# Editing an antibody Fv against a bacterial lyase family protein

The target is a bacterial dimethylsulfoniopropionate lyase family protein.

Target sequence: MKKDIKYSVEVKDGYAFKGVGGLVIRTIHPEVNGSDQLGMGVVYMYPGEELPPHSHFNEEAYFILSGEGYMTVDDEEIELKKNLSVYMPAESVHYTKNTGNEPLIFICALSPAPIAK

Starting Fv, numbered sequentially along each chain: VH: QVQLQESGPGLVKPSETLSLTCTVSGGSMRGFTFSWIRQPPGKGLEWIGYINSDGDTNYNPSLKSRVTISVDTAKNQFSLNLNSVTAADTAVYYCAREVGYIYDDAFIKPILYVWGQGTPVTVSS VL: DIVMTQSPLSLPVTPGEPASMSCRSSQSLLFSDDIYVLDWYLQKPGQSPQLLIYLASNRYSGVSDRFSGSGSGTNFTLKISRVEAEDVGVYYCMQYRQLPLTFGPGTKVDIK

Predicted starting complex, target first:
Amino acid sequence: MKKDIKYSVEVKDGYAFKGVGGLVIRTIHPEVNGSDQLGMGVVYMYPGEELPPHSHFNEEAYFILSGEGYMTVDDEEIELKKNLSVYMPAESVHYTKNTGNEPLIFICALSPAPIAK
Amino acid sequence: QVQLQESGPGLVKPSETLSLTCTVSGGSMRGFTFSWIRQPPGKGLEWIGYINSDGDTNYNPSLKSRVTISVDTAKNQFSLNLNSVTAADTAVYYCAREVGYIYDDAFIKPILYVWGQGTPVTVSS
Amino acid sequence: DIVMTQSPLSLPVTPGEPASMSCRSSQSLLFSDDIYVLDWYLQKPGQSPQLLIYLASNRYSGVSDRFSGSGSGTNFTLKISRVEAEDVGVYYCMQYRQLPLTFGPGTKVDIK
Repeated sequence: MKKDIKYSVEVKDGYAFKGVGGLVIRTIHPEVNGSDQLGMGVVYMYPGEELPPHSHFNEEAYFILSGEGYMTVDDEEIELKKNLSVYMPAESVHYTKNTGNEPLIFICALSPAPIAK
Repeated sequence: QVQLQESGPGLVKPSETLSLTCTVSGGSMRGFTFSWIRQPPGKGLEWIGYINSDGDTNYNPSLKSRVTISVDTAKNQFSLNLNSVTAADTAVYYCAREVGYIYDDAFIKPILYVWGQGTPVTVSS
Repeated sequence: DIVMTQSPLSLPVTPGEPASMSCRSSQSLLFSDDIYVLDWYLQKPGQSPQLLIYLASNRYSGVSDRFSGSGSGTNFTLKISRVEAEDVGVYYCMQYRQLPLTFGPGTKVDIK
């Protein structure tokens, strides 16, 4: 059966929640816009906030919109800066921290989409 | 390629302090939590405690009065001190690195996914 | 402390055959919504433990699909669909639902 699909979602109309590492706004998700496999959202990680080392079955990518940060992906150290893309293979161990004095803002994309409650 | 390696004396006299160091190579300690686990000869595994890179610790209540775990991030090392040892403390001692899982916005408690090779310690009776 | 028990403590097997072992906890390992904080480790002879299954049923990266975990509440099962010689060792369950972390006594798998 075909679900109702929204082909575009503004951030203000996304599903916002306080995640472990910061404010998350889902815009592309089966429960938000009706996507099938794809998840995408925007993350706001405030100064000093971090997403502890973790892994999951989804592959994931970040695109940094603004701010400064530090990541590891399978122990590869990465300094985050505007316009950087970061790829996290399925089951990779990754860690993210805002190391600056401004919000670290990035797009996150996952396949498959995260499981919703 | 992160690797953990235990080091320290293999023989300790009763009533003295057992001191071990775990050296982390091929990866950073930053953001991670690290555990000590031991295994007496022919027996199962016992968790001793953990430390994160900020120095925050948690110890098994059965050992808490005798245990200190410390971290030196500049050396990429963390250490175990166990005071007043007896023959019951004879074991292989392992260090391990923890990682969590995030499942549907919840941080799931850590798994012990990278272990050192272990170092045998004998307490003479 | 959550007490973990395992059965059988010794499990002789023939290569090519299936194997099954169980783990029980003294209290529920439920974290939330069907998530159980129960992991399985294998310690091969002369080696340190290695992770096989996390959160009761998820295979860790690189672990053969011959291994499967299941269970809920206080009862958990690890199955090997076809035992191979390299599967010999002691299988431990562990809970991290609450501190202190506790392990079961192990199931020793040996070739007959």

All structures and binding effects here are computed predictions, not measurements.

## Design 1: heavy-chain Arg30Leu

Arg30Leu is predicted to be a roughly neutral change, so the starting Fv remains the current lead. In CDR-H1, arginine rests against target Tyr70, while leucine meets both Tyr70 and Tyr95. This aromatic patch seems to accept a hydrocarbon side chain without needing the charge.

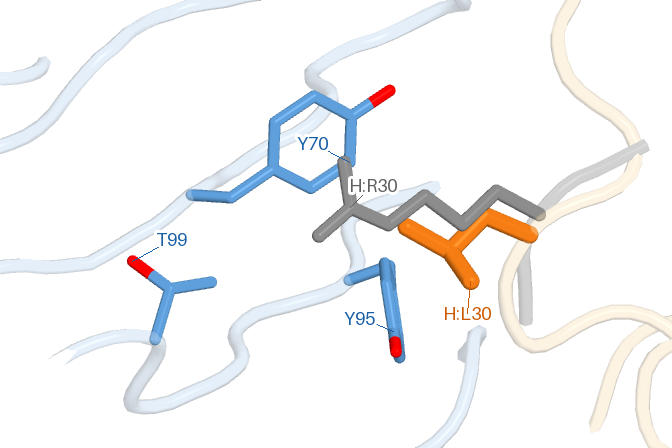
Heavy-chain Arg30Leu, with the old side chain in gray, the new one in orange, and target Tyr70, Tyr95 and Thr99 in blue. Here and below, any dashes link polar atoms that lie close in one sampled model; the text follows the consensus of the predictions, so the two can differ.

## Design 2: heavy-chain Phe32Trp

The Phe32Trp variant's predicted affinity decreases. Either ring at this CDR-H1 position sits against target Pro53 and Val93, but light-chain Asp33 loses its salt bridge to target Lys117. The larger indole may shift how the Fv sits.

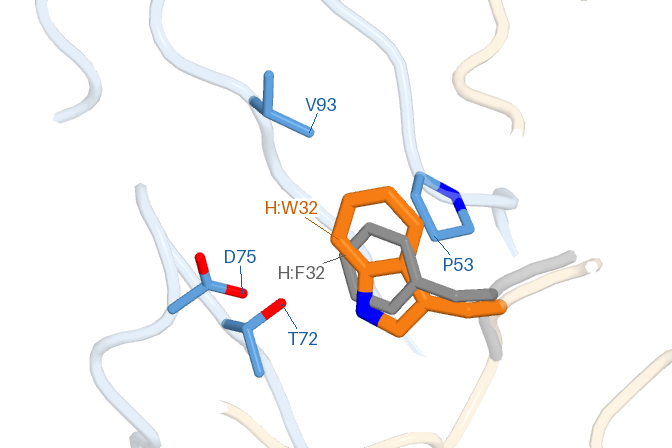
Heavy-chain Phe32Trp beside target Pro53, Thr72, Asp75 and Val93.

## Design 3: heavy-chain Gly31Leu

Modelled binding with Gly31Leu worsens sharply. The CDR-H1 glycine only grazes target Pro53 and Tyr95, and the leucine variant cannot be placed reliably on the target. The loop may lack room for a side chain, or need glycine's backbone freedom.

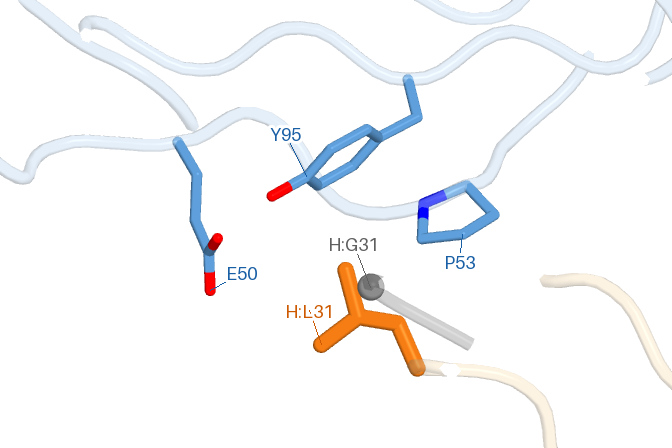
Heavy-chain Gly31Leu with target Glu50, Pro53 and Tyr95.

## Design 4: heavy-chain Phe32Leu

The prediction flags Phe32Leu for a large affinity loss. Phenylalanine covers target Pro53 and Val93, whereas leucine yields no dependable complex. Hydrophobicity alone appears insufficient, perhaps because a flat aromatic face fits a proline ring better than a branched chain does.

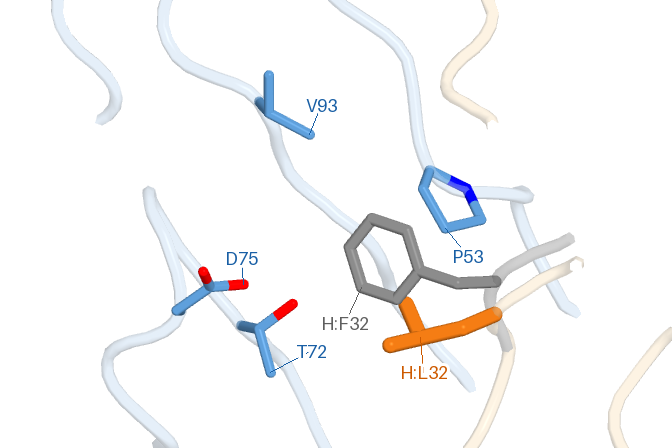
Heavy-chain Phe32Leu with target Pro53, Thr72, Asp75 and Val93.

## Design 5: heavy-chain Phe32Pro

Introducing Phe32Pro is expected to lower binding greatly, and the bound arrangement becomes uncertain. Proline removes the aromatic ring that meets target Pro53 and Val93 and also constrains the backbone. Either could contribute.

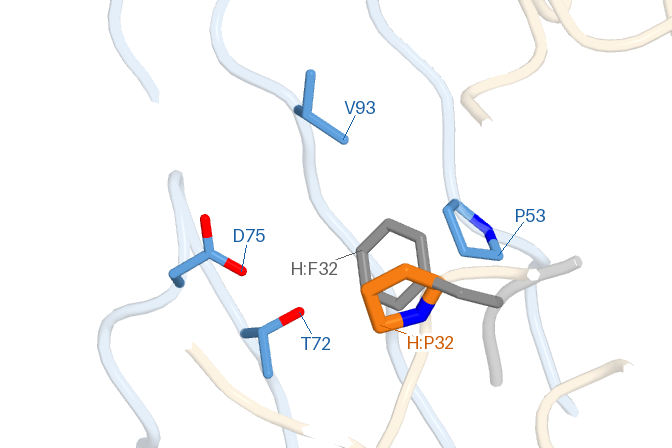
Heavy-chain Phe32Pro with target Pro53, Thr72, Asp75 and Val93.

## Design 6: heavy-chain Phe32Ser

Phe32Ser is predicted to make a much worse binder. There is no trustworthy complex to inspect, but a small polar serine is presumably a poor cover for the nonpolar surface of target Pro53 and Val93.

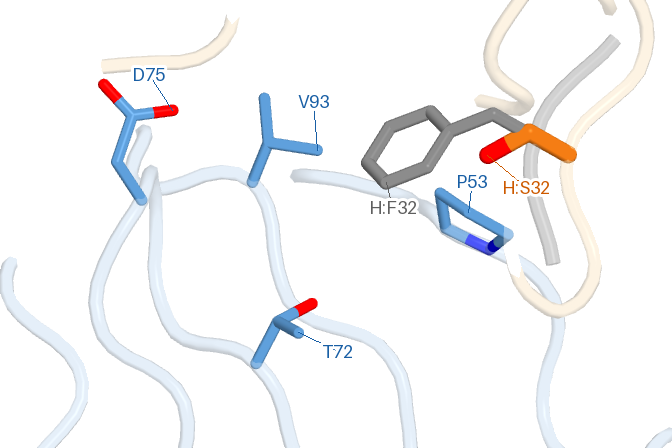
Heavy-chain Phe32Ser with target Pro53, Thr72, Asp75 and Val93.

## Design 7: heavy-chain Tyr113His

The Tyr113His variant's computed affinity increases, and it becomes the current lead. Histidine puts a smaller polar ring at the end of CDR-H3. Both residues only brush target Val93, so the contacts do not explain the gain.

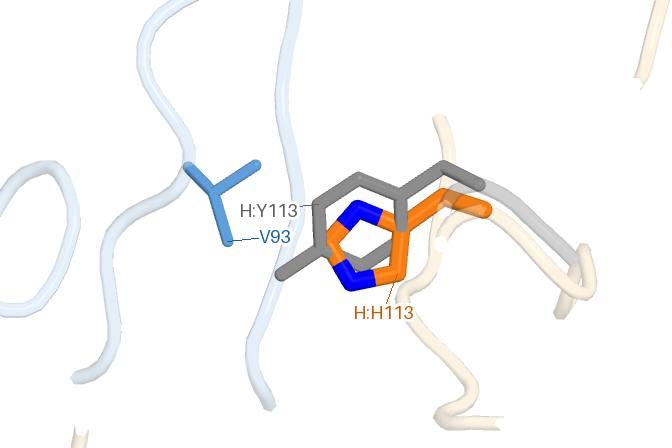
Heavy-chain Tyr113His near target Val93.

## Design 8: heavy-chain Phe32Trp

Predicted binding with Phe32Trp, now alongside heavy-chain His113, worsens. Tryptophan keeps the contacts with target Pro53 and Val93, and heavy-chain Asp104 gains one with target Ile115. A loss in both backgrounds suggests that the indole itself fits less well.

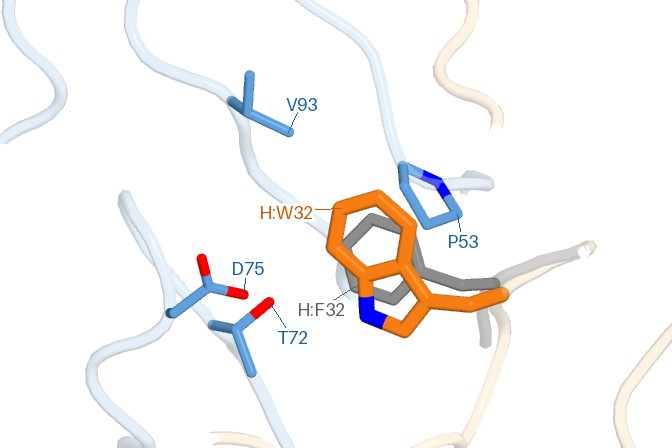
Heavy-chain Phe32Trp near target Pro53, Thr72, Asp75 and Val93.

## Design 9: heavy-chain Ser28Tyr

Ser28Tyr is flagged for a predicted loss of affinity. The CDR-H1 serine touches target Glu77; tyrosine keeps that contact, adds a hydrogen bond to it and reaches target Thr72. Heavy-chain Arg30 and Asp104 also pick up target Tyr95 and Ile115, respectively, while heavy-chain Val2 leaves target Asp75. Accommodating the ring may cost more than the new contacts return.

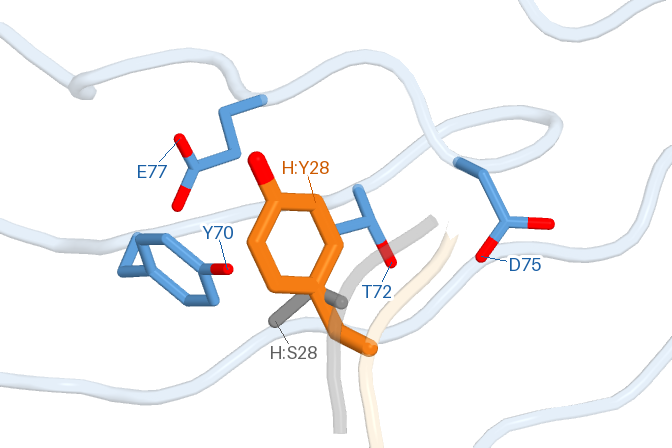
Heavy-chain Ser28Tyr with target Tyr70, Thr72, Asp75 and Glu77.

## Design 10: heavy-chain Arg97His

Introducing Arg97His is expected to lower binding steeply. This CDR-H3 arginine forms a salt bridge with target Asp75, and the histidine variant finds no convincing placement. Being shorter and mostly uncharged at neutral pH, histidine probably cannot replace that pairing.

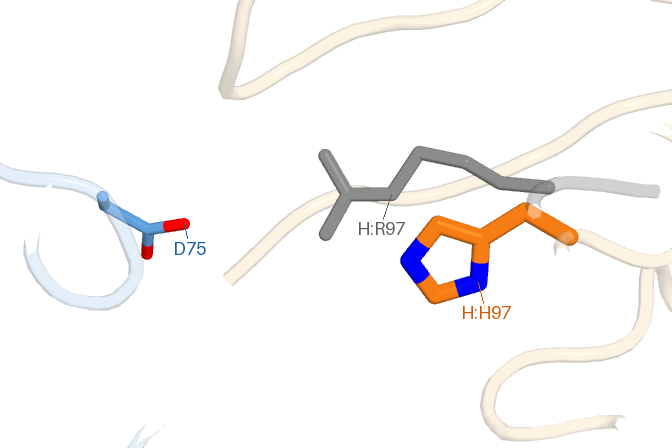
Heavy-chain Arg97His with target Asp75.

## Design 11: heavy-chain Gly100Thr

Gly100Thr is modelled as a worse binder. The CDR-H3 backbone here still hydrogen bonds to the backbone of target Pro53 and Ser55, but heavy-chain Tyr101 loses its hydrogen bond to the backbone of target Phe57. A beta-branched residue may strain this stretch of loop.

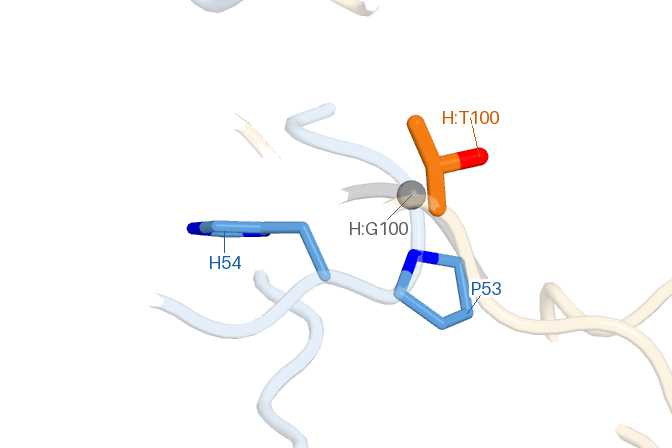
Heavy-chain Gly100Thr beside target Pro53 and His54.

## Design 12: heavy-chain Gly100Arg

The Gly100Arg variant's predicted affinity drops. Arginine preserves the backbone bonds to target Pro53 and Ser55 and adds contact with target Pro52. Since two very different side chains both fare worse, glycine's small size or flexibility is probably what matters.

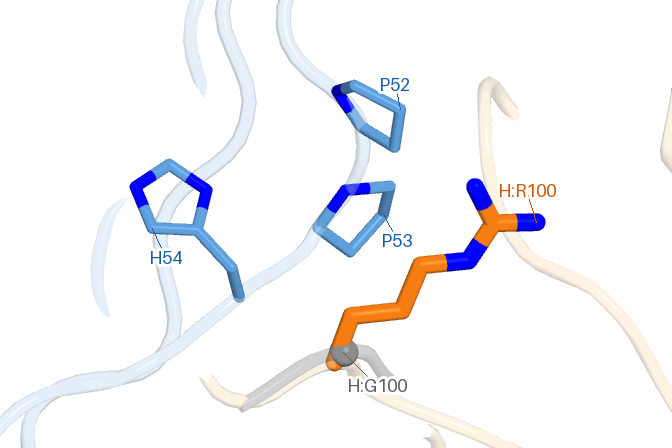
Heavy-chain Gly100Arg beside target Pro52, Pro53 and His54.

## Design 13: heavy-chain Val99Ile

Computed binding with Val99Ile improves, so it joins Tyr113His in the current lead. Both side chains at this CDR-H3 position lie against target Pro53 and Val93, and isoleucine's extra carbon may fill that nonpolar patch more snugly. The gain comes even though heavy-chain Tyr101 loses its contacts with target Ser55 and His56 and its hydrogen bond to the target Phe57 backbone.

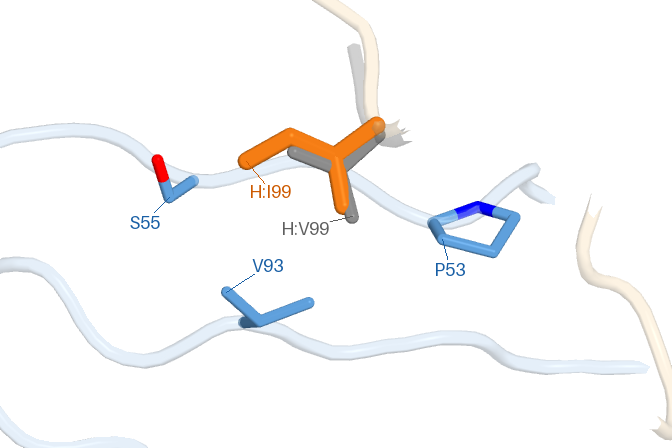
Heavy-chain Val99Ile with target Pro53, Ser55 and Val93.

## Design 14: heavy-chain Tyr103Leu

Tyr103Leu registers as making little difference to predicted affinity and is not kept. Either CDR-H3 residue leans on target Lys117, and heavy-chain Asp104 gains contact with target Phe17. The lysine contact apparently needs neither the ring nor the hydroxyl.

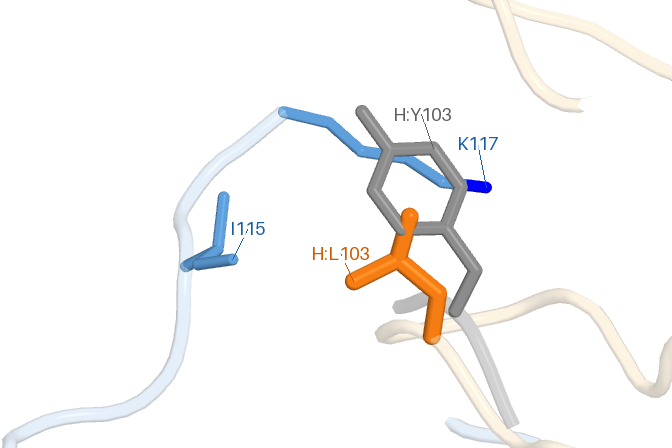
Heavy-chain Tyr103Leu near target Ile115 and Lys117.

## Design 15: heavy-chain Phe32Ser

Introducing Phe32Ser into the current lead is expected to lower binding severely. Serine loses target Val93 and only skims Pro53. Target Lys117 also loses heavy-chain Tyr103, target Arg26 its salt bridge with heavy-chain Asp104, and target Glu91 its hydrogen bond with light-chain Ser61.

New contacts from heavy-chain Val2, Arg30 and Tyr101 to target Asp75, Tyr95 and Ser55, respectively, do not compensate. The phenyl ring may help position the wider interface.

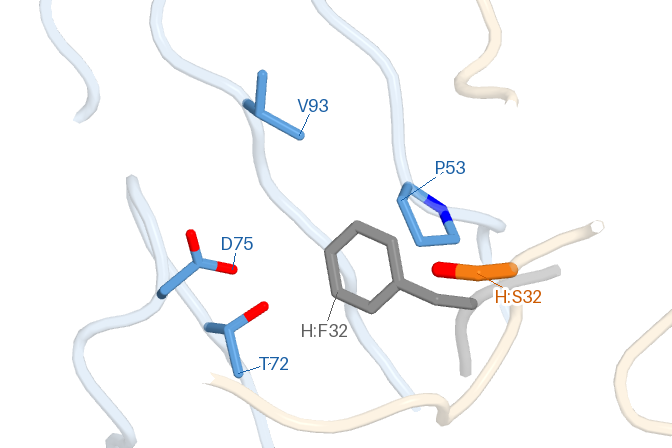
Heavy-chain Phe32Ser near target Pro53, Thr72, Asp75 and Val93.

## Design 16: heavy-chain Arg30Ala

Arg30Ala is predicted to give a weaker binder. Where arginine lies against target Tyr70, alanine scarcely reaches Tyr70 or Tyr95. Heavy-chain Tyr101 gains contact with target His56 and heavy-chain Asp105 a salt bridge to target Arg26, but heavy-chain Tyr103 leaves target Lys117 and light-chain Ser61 loses its hydrogen bond to target Glu91. Given that leucine is tolerated, reach seems more important here than charge.

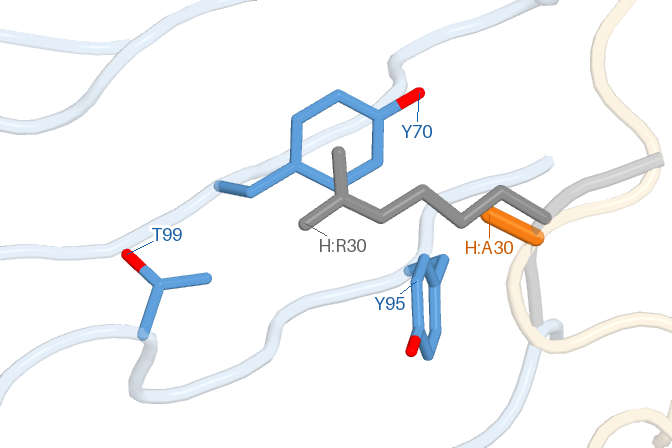
Heavy-chain Arg30Ala with target Tyr70, Tyr95 and Thr99.

## Design 17: heavy-chain Phe32Asp

The prediction flags Phe32Asp for a major affinity loss, with no reliable binding geometry. Aspartate removes the ring and would put a charge against target Pro53 and Val93, near the target's acidic Asp75, which is likely unfavorable.

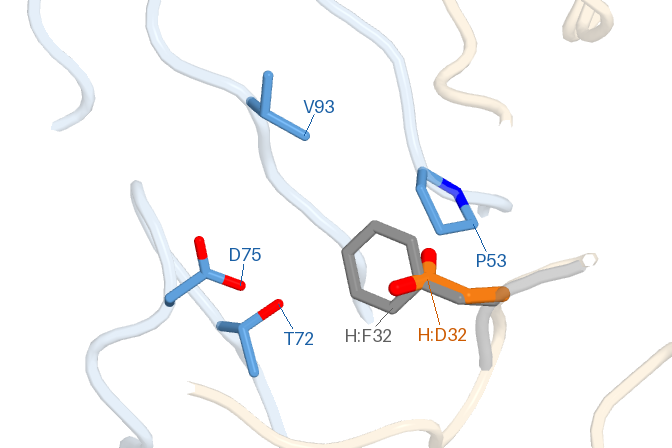
Heavy-chain Phe32Asp laid onto the earlier design's pose, with target Pro53, Thr72, Asp75 and Val93.

## What this target wants from a binder

The best overall is design 13, carrying heavy-chain Val99Ile and Tyr113His. Its predicted binding is far better than the starting Fv's, with moderate confidence in the modelled interface.

Final Fv: VH: QVQLQESGPGLVKPSETLSLTCTVSGGSMRGFTFSWIRQPPGKGLEWIGYINSDGDTNYNPSLKSRVTISVDTAKNQFSLNLNSVTAADTAVYYCAREIGYIYDDAFIKPILHVWGQGTPVTVSS VL: DIVMTQSPLSLPVTPGEPASMSCRSSQSLLFSDDIYVLDWYLQKPGQSPQLLIYLASNRYSGVSDRFSGSGSGTNFTLKISRVEAEDVGVYYCMQYRQLPLTFGPGTKVDIK

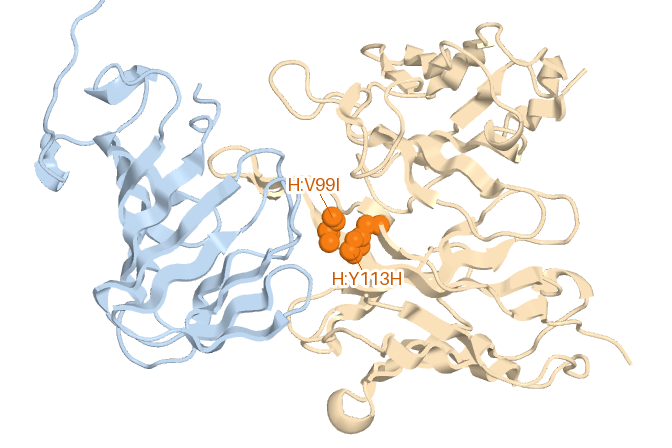
The final complex, with the target in pale blue, the binder in pale orange, and heavy-chain Ile99 and His113 as orange spheres.

The predictions favor close nonpolar cover of target Pro53 and Val93, with phenylalanine at heavy-chain position 32 and isoleucine at 99. Around that core, they favor heavy-chain Arg97 pairing with target Asp75, heavy-chain Gly100 bonding to the target Pro53 backbone, and a side chain at heavy-chain position 30 long enough to reach target Tyr70. Histidine is preferred to tyrosine at heavy-chain position 113, for unclear reasons, while 103 accepts tyrosine or leucine against target Lys117.

Other contacts in the final model are untested by edits. Heavy-chain Ile102 and Phe107 meet target Val20, heavy-chain Asp104 pairs with target Arg26, and light-chain Ser61 hydrogen bonds to target Glu91.

On the heavy chain, the predictions argue against replacing Phe32, even with tryptophan, swapping Arg97 for histidine, adding bulk at Ser28, Gly31 or Gly100, or trimming Arg30 to alanine.